# Side-chain replacements in a nanobody against a Piscirickettsia DUF2190 protein

Target, a DUF2190 family protein from Piscirickettsia (possibly one domain of it): MILIPNGYLIPALPQPSPNLFGIAAADLSGSQNAAVSITKDGFTVTAAGKACDGILQNTPKKSEDCEIICSGAVKATAAGAITAGDYVKVASNGQLIQAAAGDTATGAALETAKAAGDLIGIHLIPNGYLILAAPSK

Starting nanobody (VHH): EVKLVESGGGLVQPGGSLRLSCAASGSDSIFRIMGWYRQTPGKQRDLVADILKNMKAIYGDSVKGRFTISRDNTKNTVYLQMNSLKPEDTAVYYCYGADSDFREYWGQGTQVTVSS

Folding the sequences together gives this model.
Amino acid sequence: MILIPNGYLIPALPQPSPNLFGIAAADLSGSQNAAVSITKDGFTVTAAGKACDGILQNTPKKSEDCEIICSGAVKATAAGAITAGDYVKVASNGQLIQAAAGDTATGAALETAKAAGDLIGIHLIPNGYLILAAPSK
Amino acid sequence: EVKLVESGGGLVQPGGSLRLSCAASGSDSIFRIMGWYRQTPGKQRDLVADILKNMKAIYGDSVKGRFTISRDNTKNTVYLQMNSLKPEDTAVYYCYGADSDFREYWGQGTQVTVSS
């Protein structure tokens, strides 16, 4: 069981410990809790609207080791308001924002974000998935 | 106590179909997020499909067009209709859910085997 800030408890088992390892391809010391993607040179911040490989947990400088959560519940930085229970996508600087049908989802929000900079729990779904609208009635 | 209870797994021939069900028992409110993951031995769980209370959904690339996720909010139940099954769909399928307080739950898993 994993406790995240603000008292929310998340079961850790039976799922594997979902870390990726590698080096930072650029200075990521300002990118803690941001979406990151692997390249031939190491990890970089995920571009807006693109699929990520995980959420950065530490503050590495270029060529230092990254600690990355690639599945399960994780805290991530919001780029603005997000409604709990809805899908999120990558915005600028690897931060997450409310997504809509037609966007590429990187997870679902487990907490509401009120403003940019808020750190919220998400159910991470890496590799990017097209959000399909609810069927019409 | 809240539990996710899976059913519908089994053995099926290639090209066949199965329908998985997962009910959230013990909950007084409708789950906000429900979905299916699958795992083969020695690998991480992969998303199969996910669906929100408002019926927006996502699918893994390898199942899109063949699998359909749906849910019945009145029964707190999620379904996975699996068509055109292939040997590579063989895995343990796990139900996932987040309740109205966003506590997360996983089912025990149900085996799906696609084999001639």
């Amino acid at each position: 069981m994993i406790l995240i800030p603000n008292g929310y408890l998340i079961p850790a088992l039976p799922q594997p410990s979902p870390n990726l390892f590698g080096i930072a391809a650029a200075d990521l010391s300002g990118s803690q809790n941001a979406a990151v993607s692997i390249t031939k040179d190491g990890f970089t911040v995920t571009a807006a609207g693109k699929a990520c490989d995980g959420i950065l947990q530490n503050t590495p400088k270029k060529s230092e080791d990254c600690e990355i959560i690639c599945s399960g519940a994780v805290k991530a930085t919001a780029a603005g308001a997000i409604t709990a229970g809805d899908y999120v996508k990558v915005a600028s600087n690897g931060q997450l924002i409310q997504a809509a049908a037609g966007d590429t989802a990187t997870g679902a929000a487990l907490e509401t974000a009120k403003a940019a900079g808020d750190l919220i729990g998400i159910h991470l779904i890496p590799n990017g998935y097209l959000i399909l609208a609810a069927p019409s009635k | 106590e809240v539990k996710l209870v899976e059913s519908g797994g089994g053995l099926v021939q290639p090209g066949g179909s199965l329908r998985l069900s997962c009910a959230a028992s013990g909950s007084d409110s409708i789950f906000r997020i429900m979905g299916w993951y699958r795992q083969t031995p020695g690998k991480q769980r992969d998303l199969v499909a996910d669906i929100l209370k408002n019926m927006k959904a996502i699918y893994g690339d390898s199942v899109k067009g063949r699998f359909t996720i749906s849910r019945d909010n009145t029964k707190n139940t999620v379904y996975l209709q699996m068509n055109s099954l292939k040997p590579e769909d063989t895995a343990v399928y796990y139900c996932y859910g987040a309740d109205s307080d966003f506590r997360e739950y996983w089912g025990q898993g149900t085996q799906v085997t696609v084999s001639s």

Numbering runs sequentially along each chain and follows no antibody scheme. All structures and outcomes here were computed, and none was confirmed by experiment.

The site combined target strand residues, including G85, D86, Y87, A108 and H123, with largely hydrophobic loop residues such as L110, I125 and the stretch from Y129 to A134. The nanobody's CDR2 covered D86, Y87 and that stretch, while CDR3 reached L110 and H123. The framework contributed too: binder Y37 hydrogen-bonded to target H123, and binder L47 lay against target I125 and Y129.

Each candidate was made from the best design so far, called the reference, and compared with it.

## 1. I to L at position 33

In the starting design, CDR1 residue I33 rested on target A108. With leucine, the candidate was predicted to bind worse and was dropped. It had no reliable pose, so its contacts were unknown. Because the two residues are isomers, shape probably mattered more than hydrophobicity.

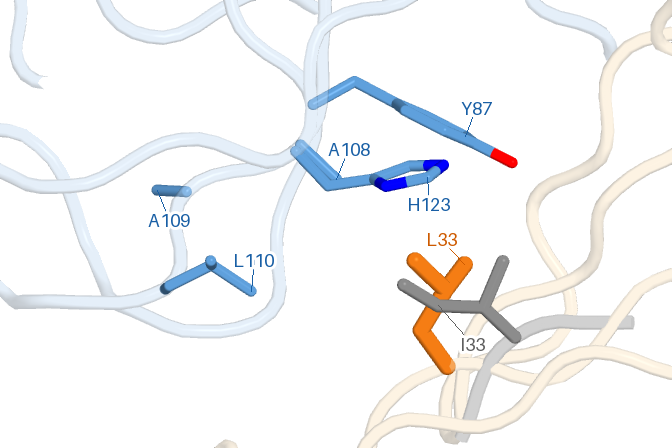
I to L at binder position 33, with the old side chain in gray, the new one in orange, and target residues including Y87, A108 and H123 in blue. Throughout, dashed lines are the polar contacts of just the one model drawn; the text goes by what most predictions agree on, which may be fewer bonds.

## 2. K to Y at position 56

K56 in CDR2 formed a salt bridge with target D86 and lay against Y87 and I131. The tyrosine candidate scored far below the reference and could not be placed with confidence. A neutral ring cannot form the salt bridge, and it may also have fitted poorly where a flexible chain had been.

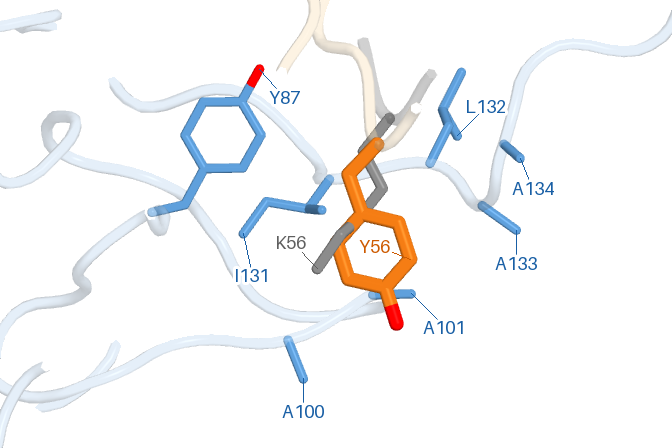
K to Y at position 56, with target Y87, A100, A101 and I131.

## 3. I to S at position 33 and Y to F at position 59

Binder I33 touched target A108, and Y59 in CDR2 touched target L132. The modelled interface deteriorated with this pair, leaving the pose uncertain. Serine gave up hydrophobic bulk and phenylalanine gave up a hydroxyl, and either loss could have been responsible.

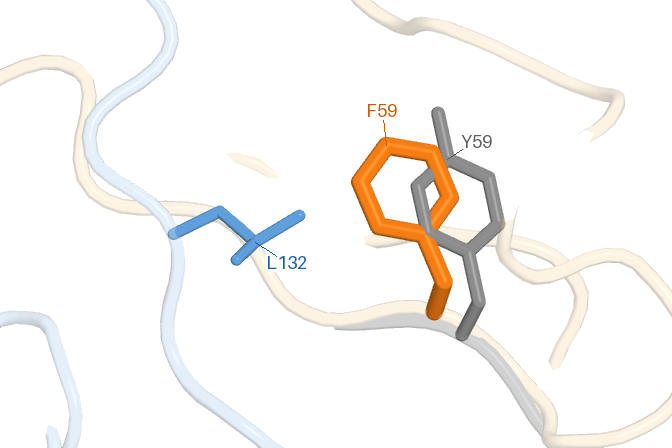
Y to F at position 59, with target L132.

## 4. D to S at position 50

CDR2 residue D50 engaged target Y87 through packing and hydrogen bonds, including a backbone one. Serine was expected to reduce affinity sharply. No dependable pose emerged, but a shorter, neutral side chain plausibly failed to reproduce the carboxylate's hydrogen bonding.

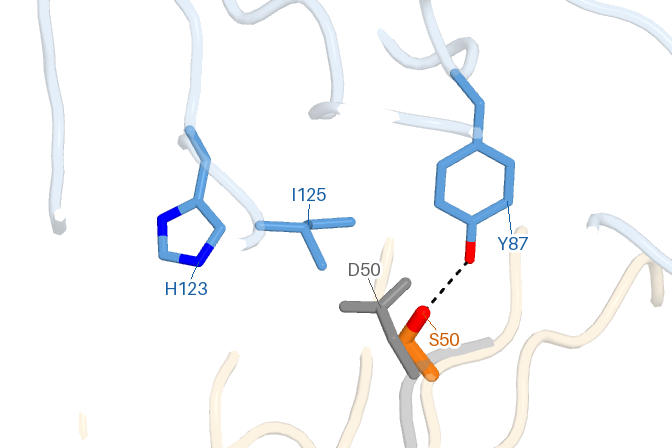
D to S at position 50, with target Y87, H123 and I125.

## 5. L to I at position 52

L52 in CDR2 sat against target D86 and Y87. Isoleucine made a much poorer predicted binder, with no settled placement. It branches closer to the backbone than leucine, which may have been awkward in a tight space.

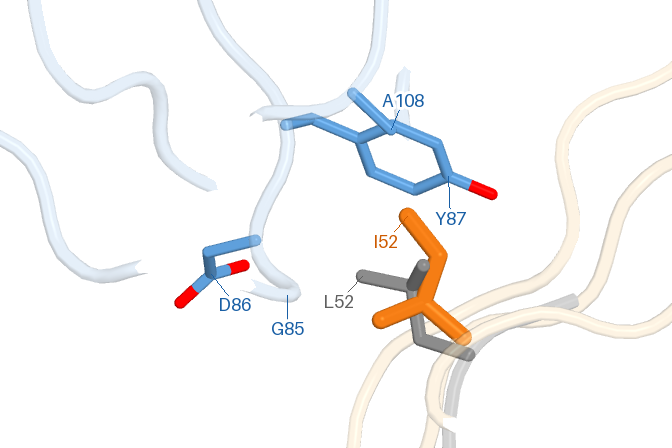
L to I at position 52, overlaid on the reference pose, with target G85, D86, Y87 and A108.

## 6. M to F at position 55 and Y to T at position 96

M55 in CDR2 contacted target A134, while Y96 in CDR3 leaned on target H123 and hydrogen-bonded to it. The candidate scored below the reference, and its contacts could not be trusted. Threonine was probably too short to reach the histidine, although neither replacement was tested alone.

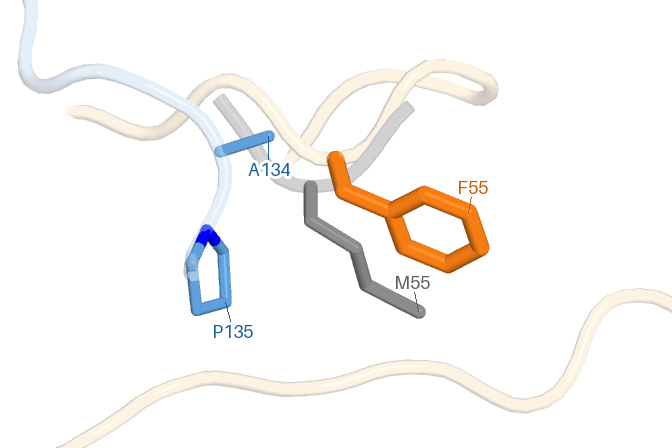
M to F at position 55, with target A134 and P135.

## 7. R to V at position 103 and E to M at position 104

In CDR3, R103 had no consistent target partner, whereas E104 touched target L110 and hydrogen-bonded to H123. Together the replacements were predicted to weaken binding, and the pose was unresolved. Losing the glutamate's hydrogen bond is one possible cause, and a change in loop shape is another.

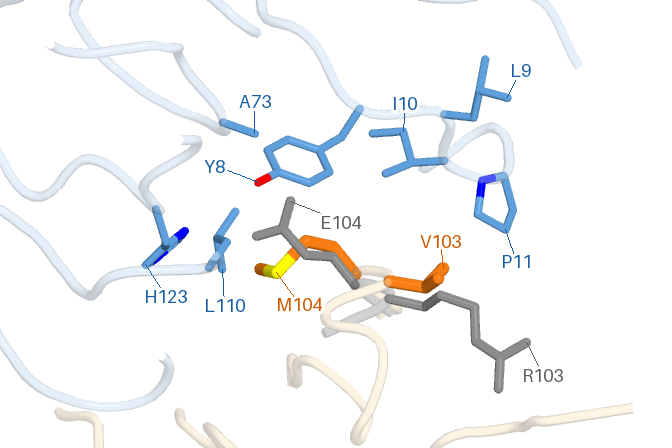
R to V at position 103 and E to M at position 104, with target residues including A73, L110 and H123.

## 8. D to I at position 50

This replacement put a branched hydrocarbon where binder D50 had hydrogen-bonded to target Y87. The modelled interface deteriorated badly, and no clear binding mode remained. As with serine, loss of the carboxylate was the likely problem, and added hydrophobicity did not compensate.

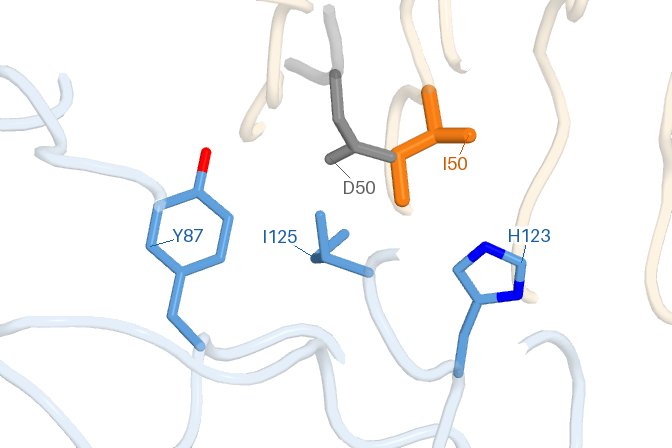
D to I at position 50, with target Y87, H123 and I125.

## 9. K to L at position 56

Binder K56 paired with target D86 and also contacted Y87 and I131. Leucine was predicted to bind worse, though the drop was smaller than with tyrosine. Its pose was uncertain, but two neutral replacements falling short suggested that the positive charge mattered.

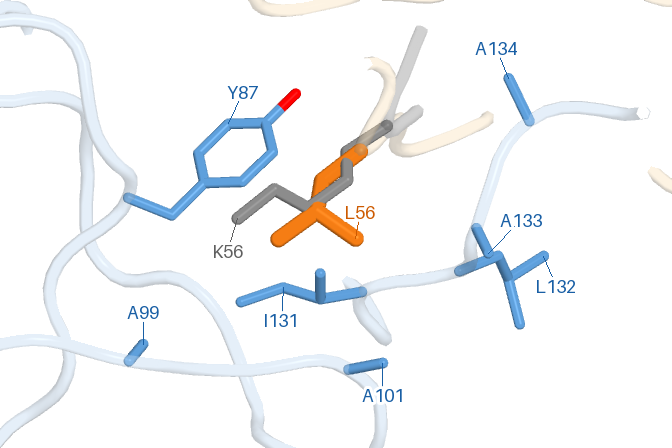
K to L at position 56, with target Y87, A99, A101 and I131.

## 10. A to E at position 57

A57 in CDR2 shared a backbone-to-backbone hydrogen bond with target L132. Glutamate scored far below the reference and gave no trustworthy pose. The bond itself needs no particular side chain, so the cost may have come from placing a charge beside a nonpolar target loop.

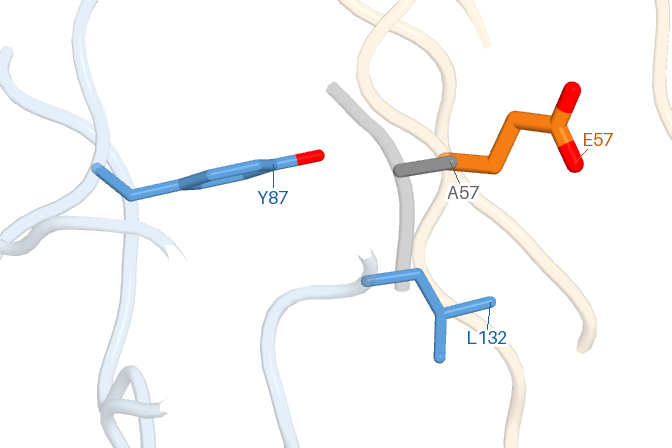
A to E at position 57, with target Y87 and L132.

## 11. D to E at position 50 and I to L at position 51

Binder D50 hydrogen-bonded to target Y87, which its CDR2 neighbour I51 only grazed. The pair was expected to reduce affinity greatly, and the nanobody could not be positioned reliably. Glutamate kept the charge, hinting that length also mattered, but L51 may have shared the blame.

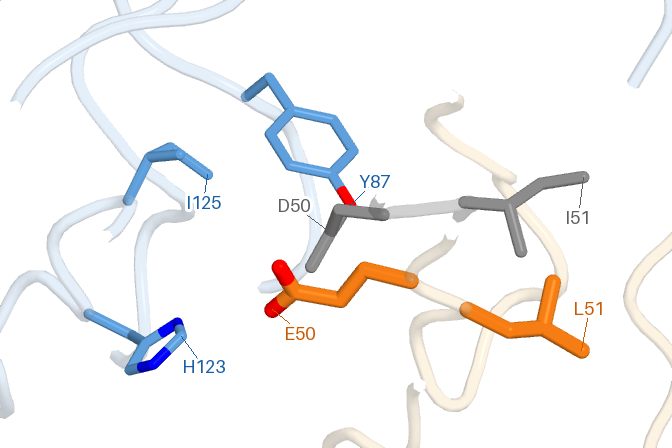
D to E at position 50 and I to L at position 51, with target Y87, H123 and I125.

## 12. D to V at position 50 and R to H at position 103

Binder D50 held target Y87, and binder R103 made no lasting contact. This was a far poorer predicted binder, again without a clear pose, so the starting design remained the reference. The single replacements at position 50 made valine the likelier cause, without clearing histidine.

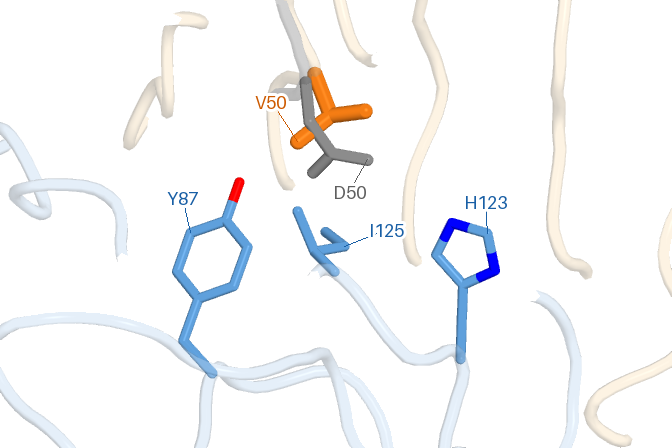
D to V at position 50, overlaid on the reference pose, with target Y87, H123 and I125.

## 13. A to F at position 57

Binder A57 met target L132 only through their backbone hydrogen bond. With phenylalanine, the candidate was predicted to bind better and became the reference.

F57 kept that bond and added packing against target L132 and A133, while binder M55 lost contact with target A134. The ring probably helped by covering nonpolar surface, which would also fit the poor showing of glutamate.

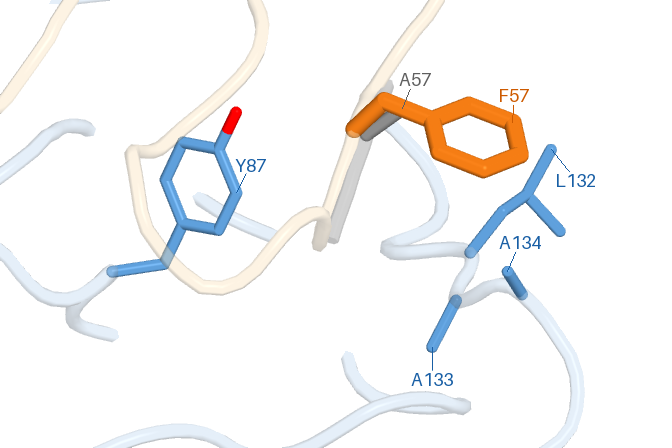
A to F at position 57, with target Y87, L132, A133 and A134.

## 14. L to A at position 52

In the reference carrying F57, binder L52 still lay against target D86 and Y87. The modelled interface improved greatly with alanine, and the replacement was carried forward.

A52 touched target Y87 and made a backbone hydrogen bond to it, and the nanobody shifted on the target. Binder R32 in CDR1 now reached target A84 and G85 and hydrogen-bonded to the L110 backbone. In exchange, binder Y37 and Y96 lost their hydrogen bonds to target H123, and binder F102 left target A84. Given the isoleucine result, a bulky residue here may have kept the nanobody from settling into this pose.

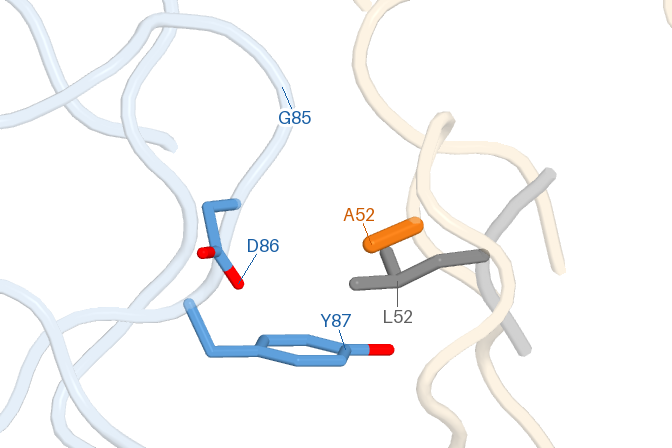
L to A at position 52, with target G85, D86 and Y87.

## 15. F to T at position 57

Binder F57 covered target L132 and A133 and bonded to the L132 backbone. Threonine scored about level with the reference, so F57 stayed.

T57 kept the backbone bond but not the packing. Binder N54 lost contacts with target G85 and D86, as did binder I33 with Y87. Meanwhile, binder R45, M55 and K64 picked up target P14, A134 and L132, respectively. These changes may have cancelled out, and with A52 present the ring appeared dispensable.

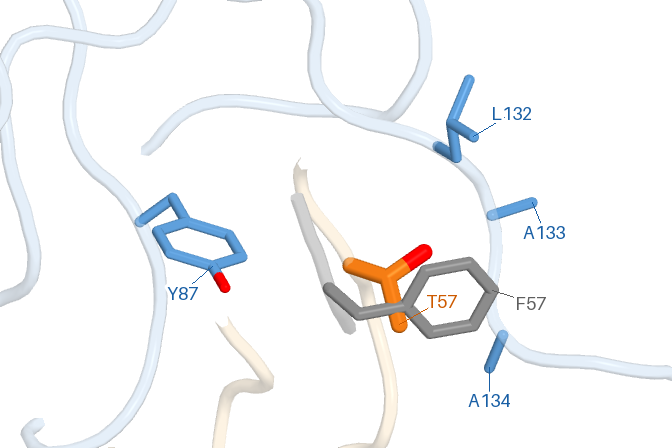
F to T at position 57, with target Y87, L132, A133 and A134.

## 16. R to E at position 32 and F to V at position 102

Binder R32 contacted target A84, G85 and L110, with a hydrogen bond to the L110 backbone. F102 in CDR3 lay on target A73, V74, K75 and G121. The pair was expected to enhance affinity, and both replacements entered the reference.

E32 kept the same packing partners but hydrogen-bonded to the G85 backbone instead. V102 sat against target L110, E111 and G121. Binder Y37, D50 and Y96 gained hydrogen bonds to target H123, while binder E104 lost its own and A52 lost its backbone bond to target Y87. The smaller side chains may have allowed a better fit around H123, but their contributions could not be separated.

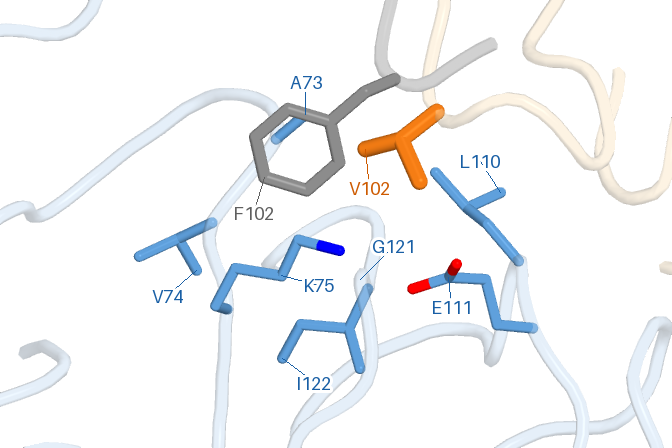
F to V at position 102, with target residues including A73, K75, L110, E111 and G121.

## 17. V to I at position 102

Binder V102 touched target L110, E111 and G121. Predicted binding was essentially unchanged with isoleucine, and valine was retained.

I102 kept those partners and also reached target K75. Elsewhere, binder D50 lost its hydrogen bond to target H123, and binder F57 lost contact with A134. The site seemed to have room for the extra carbon without rewarding it.

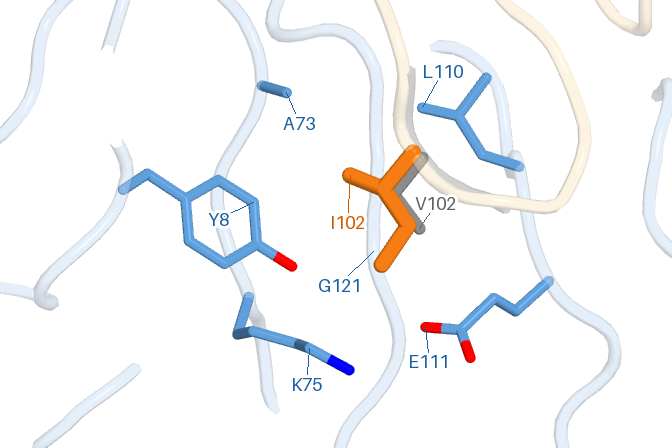
V to I at position 102, with target K75, L110, E111 and G121.

## 18. F to M at position 57

Binder F57 now lay along target L132, A133 and A134, with its backbone bond to L132 intact. Methionine gave a comparable predicted binder, and the reference was unchanged.

M57 preserved the backbone bond and rested on target P135 instead. Binder D50 traded its hydrogen bond to target H123 for packing on Y87, and binder I51 and A52 gained backbone hydrogen bonds to Y87. As with threonine, small adjustments elsewhere may have offset the missing ring.

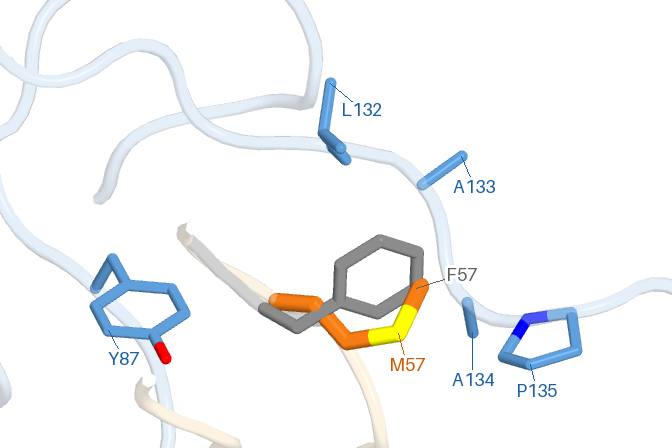
F to M at position 57, with target Y87 and L132 to P135.

## The final design

The best design was candidate 16, which was predicted to bind far better than the start. It carried R to E at position 32, L to A at position 52, A to F at position 57 and F to V at position 102.

Final nanobody: EVKLVESGGGLVQPGGSLRLSCAASGSDSIFEIMGWYRQTPGKQRDLVADIAKNMKFIYGDSVKGRFTISRDNTKNTVYLQMNSLKPEDTAVYYCYGADSDVREYWGQGTQVTVSS

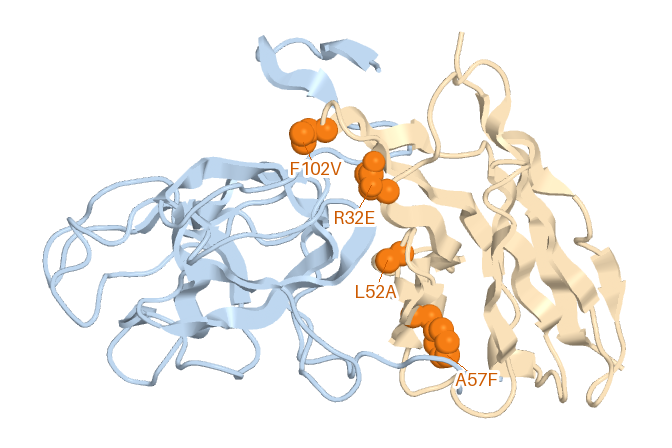
The final complex, with the target in pale blue, the binder in pale orange and the side chains that differ from the start as orange spheres.

## What this target wants from a binder

The predictions favored a CDR2 fitted closely around target G85, D86 and Y87. That meant aspartate at binder position 50, a small alanine at 52, and lysine at 56 to pair with target D86. In the final pose, binder K53 and N54 also made backbone hydrogen bonds to target G85. Binder position 57 bonded to the target L132 backbone and accepted several uncharged side chains: phenylalanine beat alanine, and threonine and methionine matched phenylalanine in later references.

Around this core, binder I33, L47 and I58 supplied hydrophobic packing, while Y37, D50 and Y96 hydrogen-bonded to target H123. Near target L110, the predictions favored binder E32 and V102 as a pair, with isoleucine equally acceptable at 102.

They argued most strongly against replacing D50, and against isoleucine at 52, tyrosine at 56 and glutamate at 57. Leucine at 33 or 56 was also disfavored, so even replacements that look conservative deserve caution on this surface.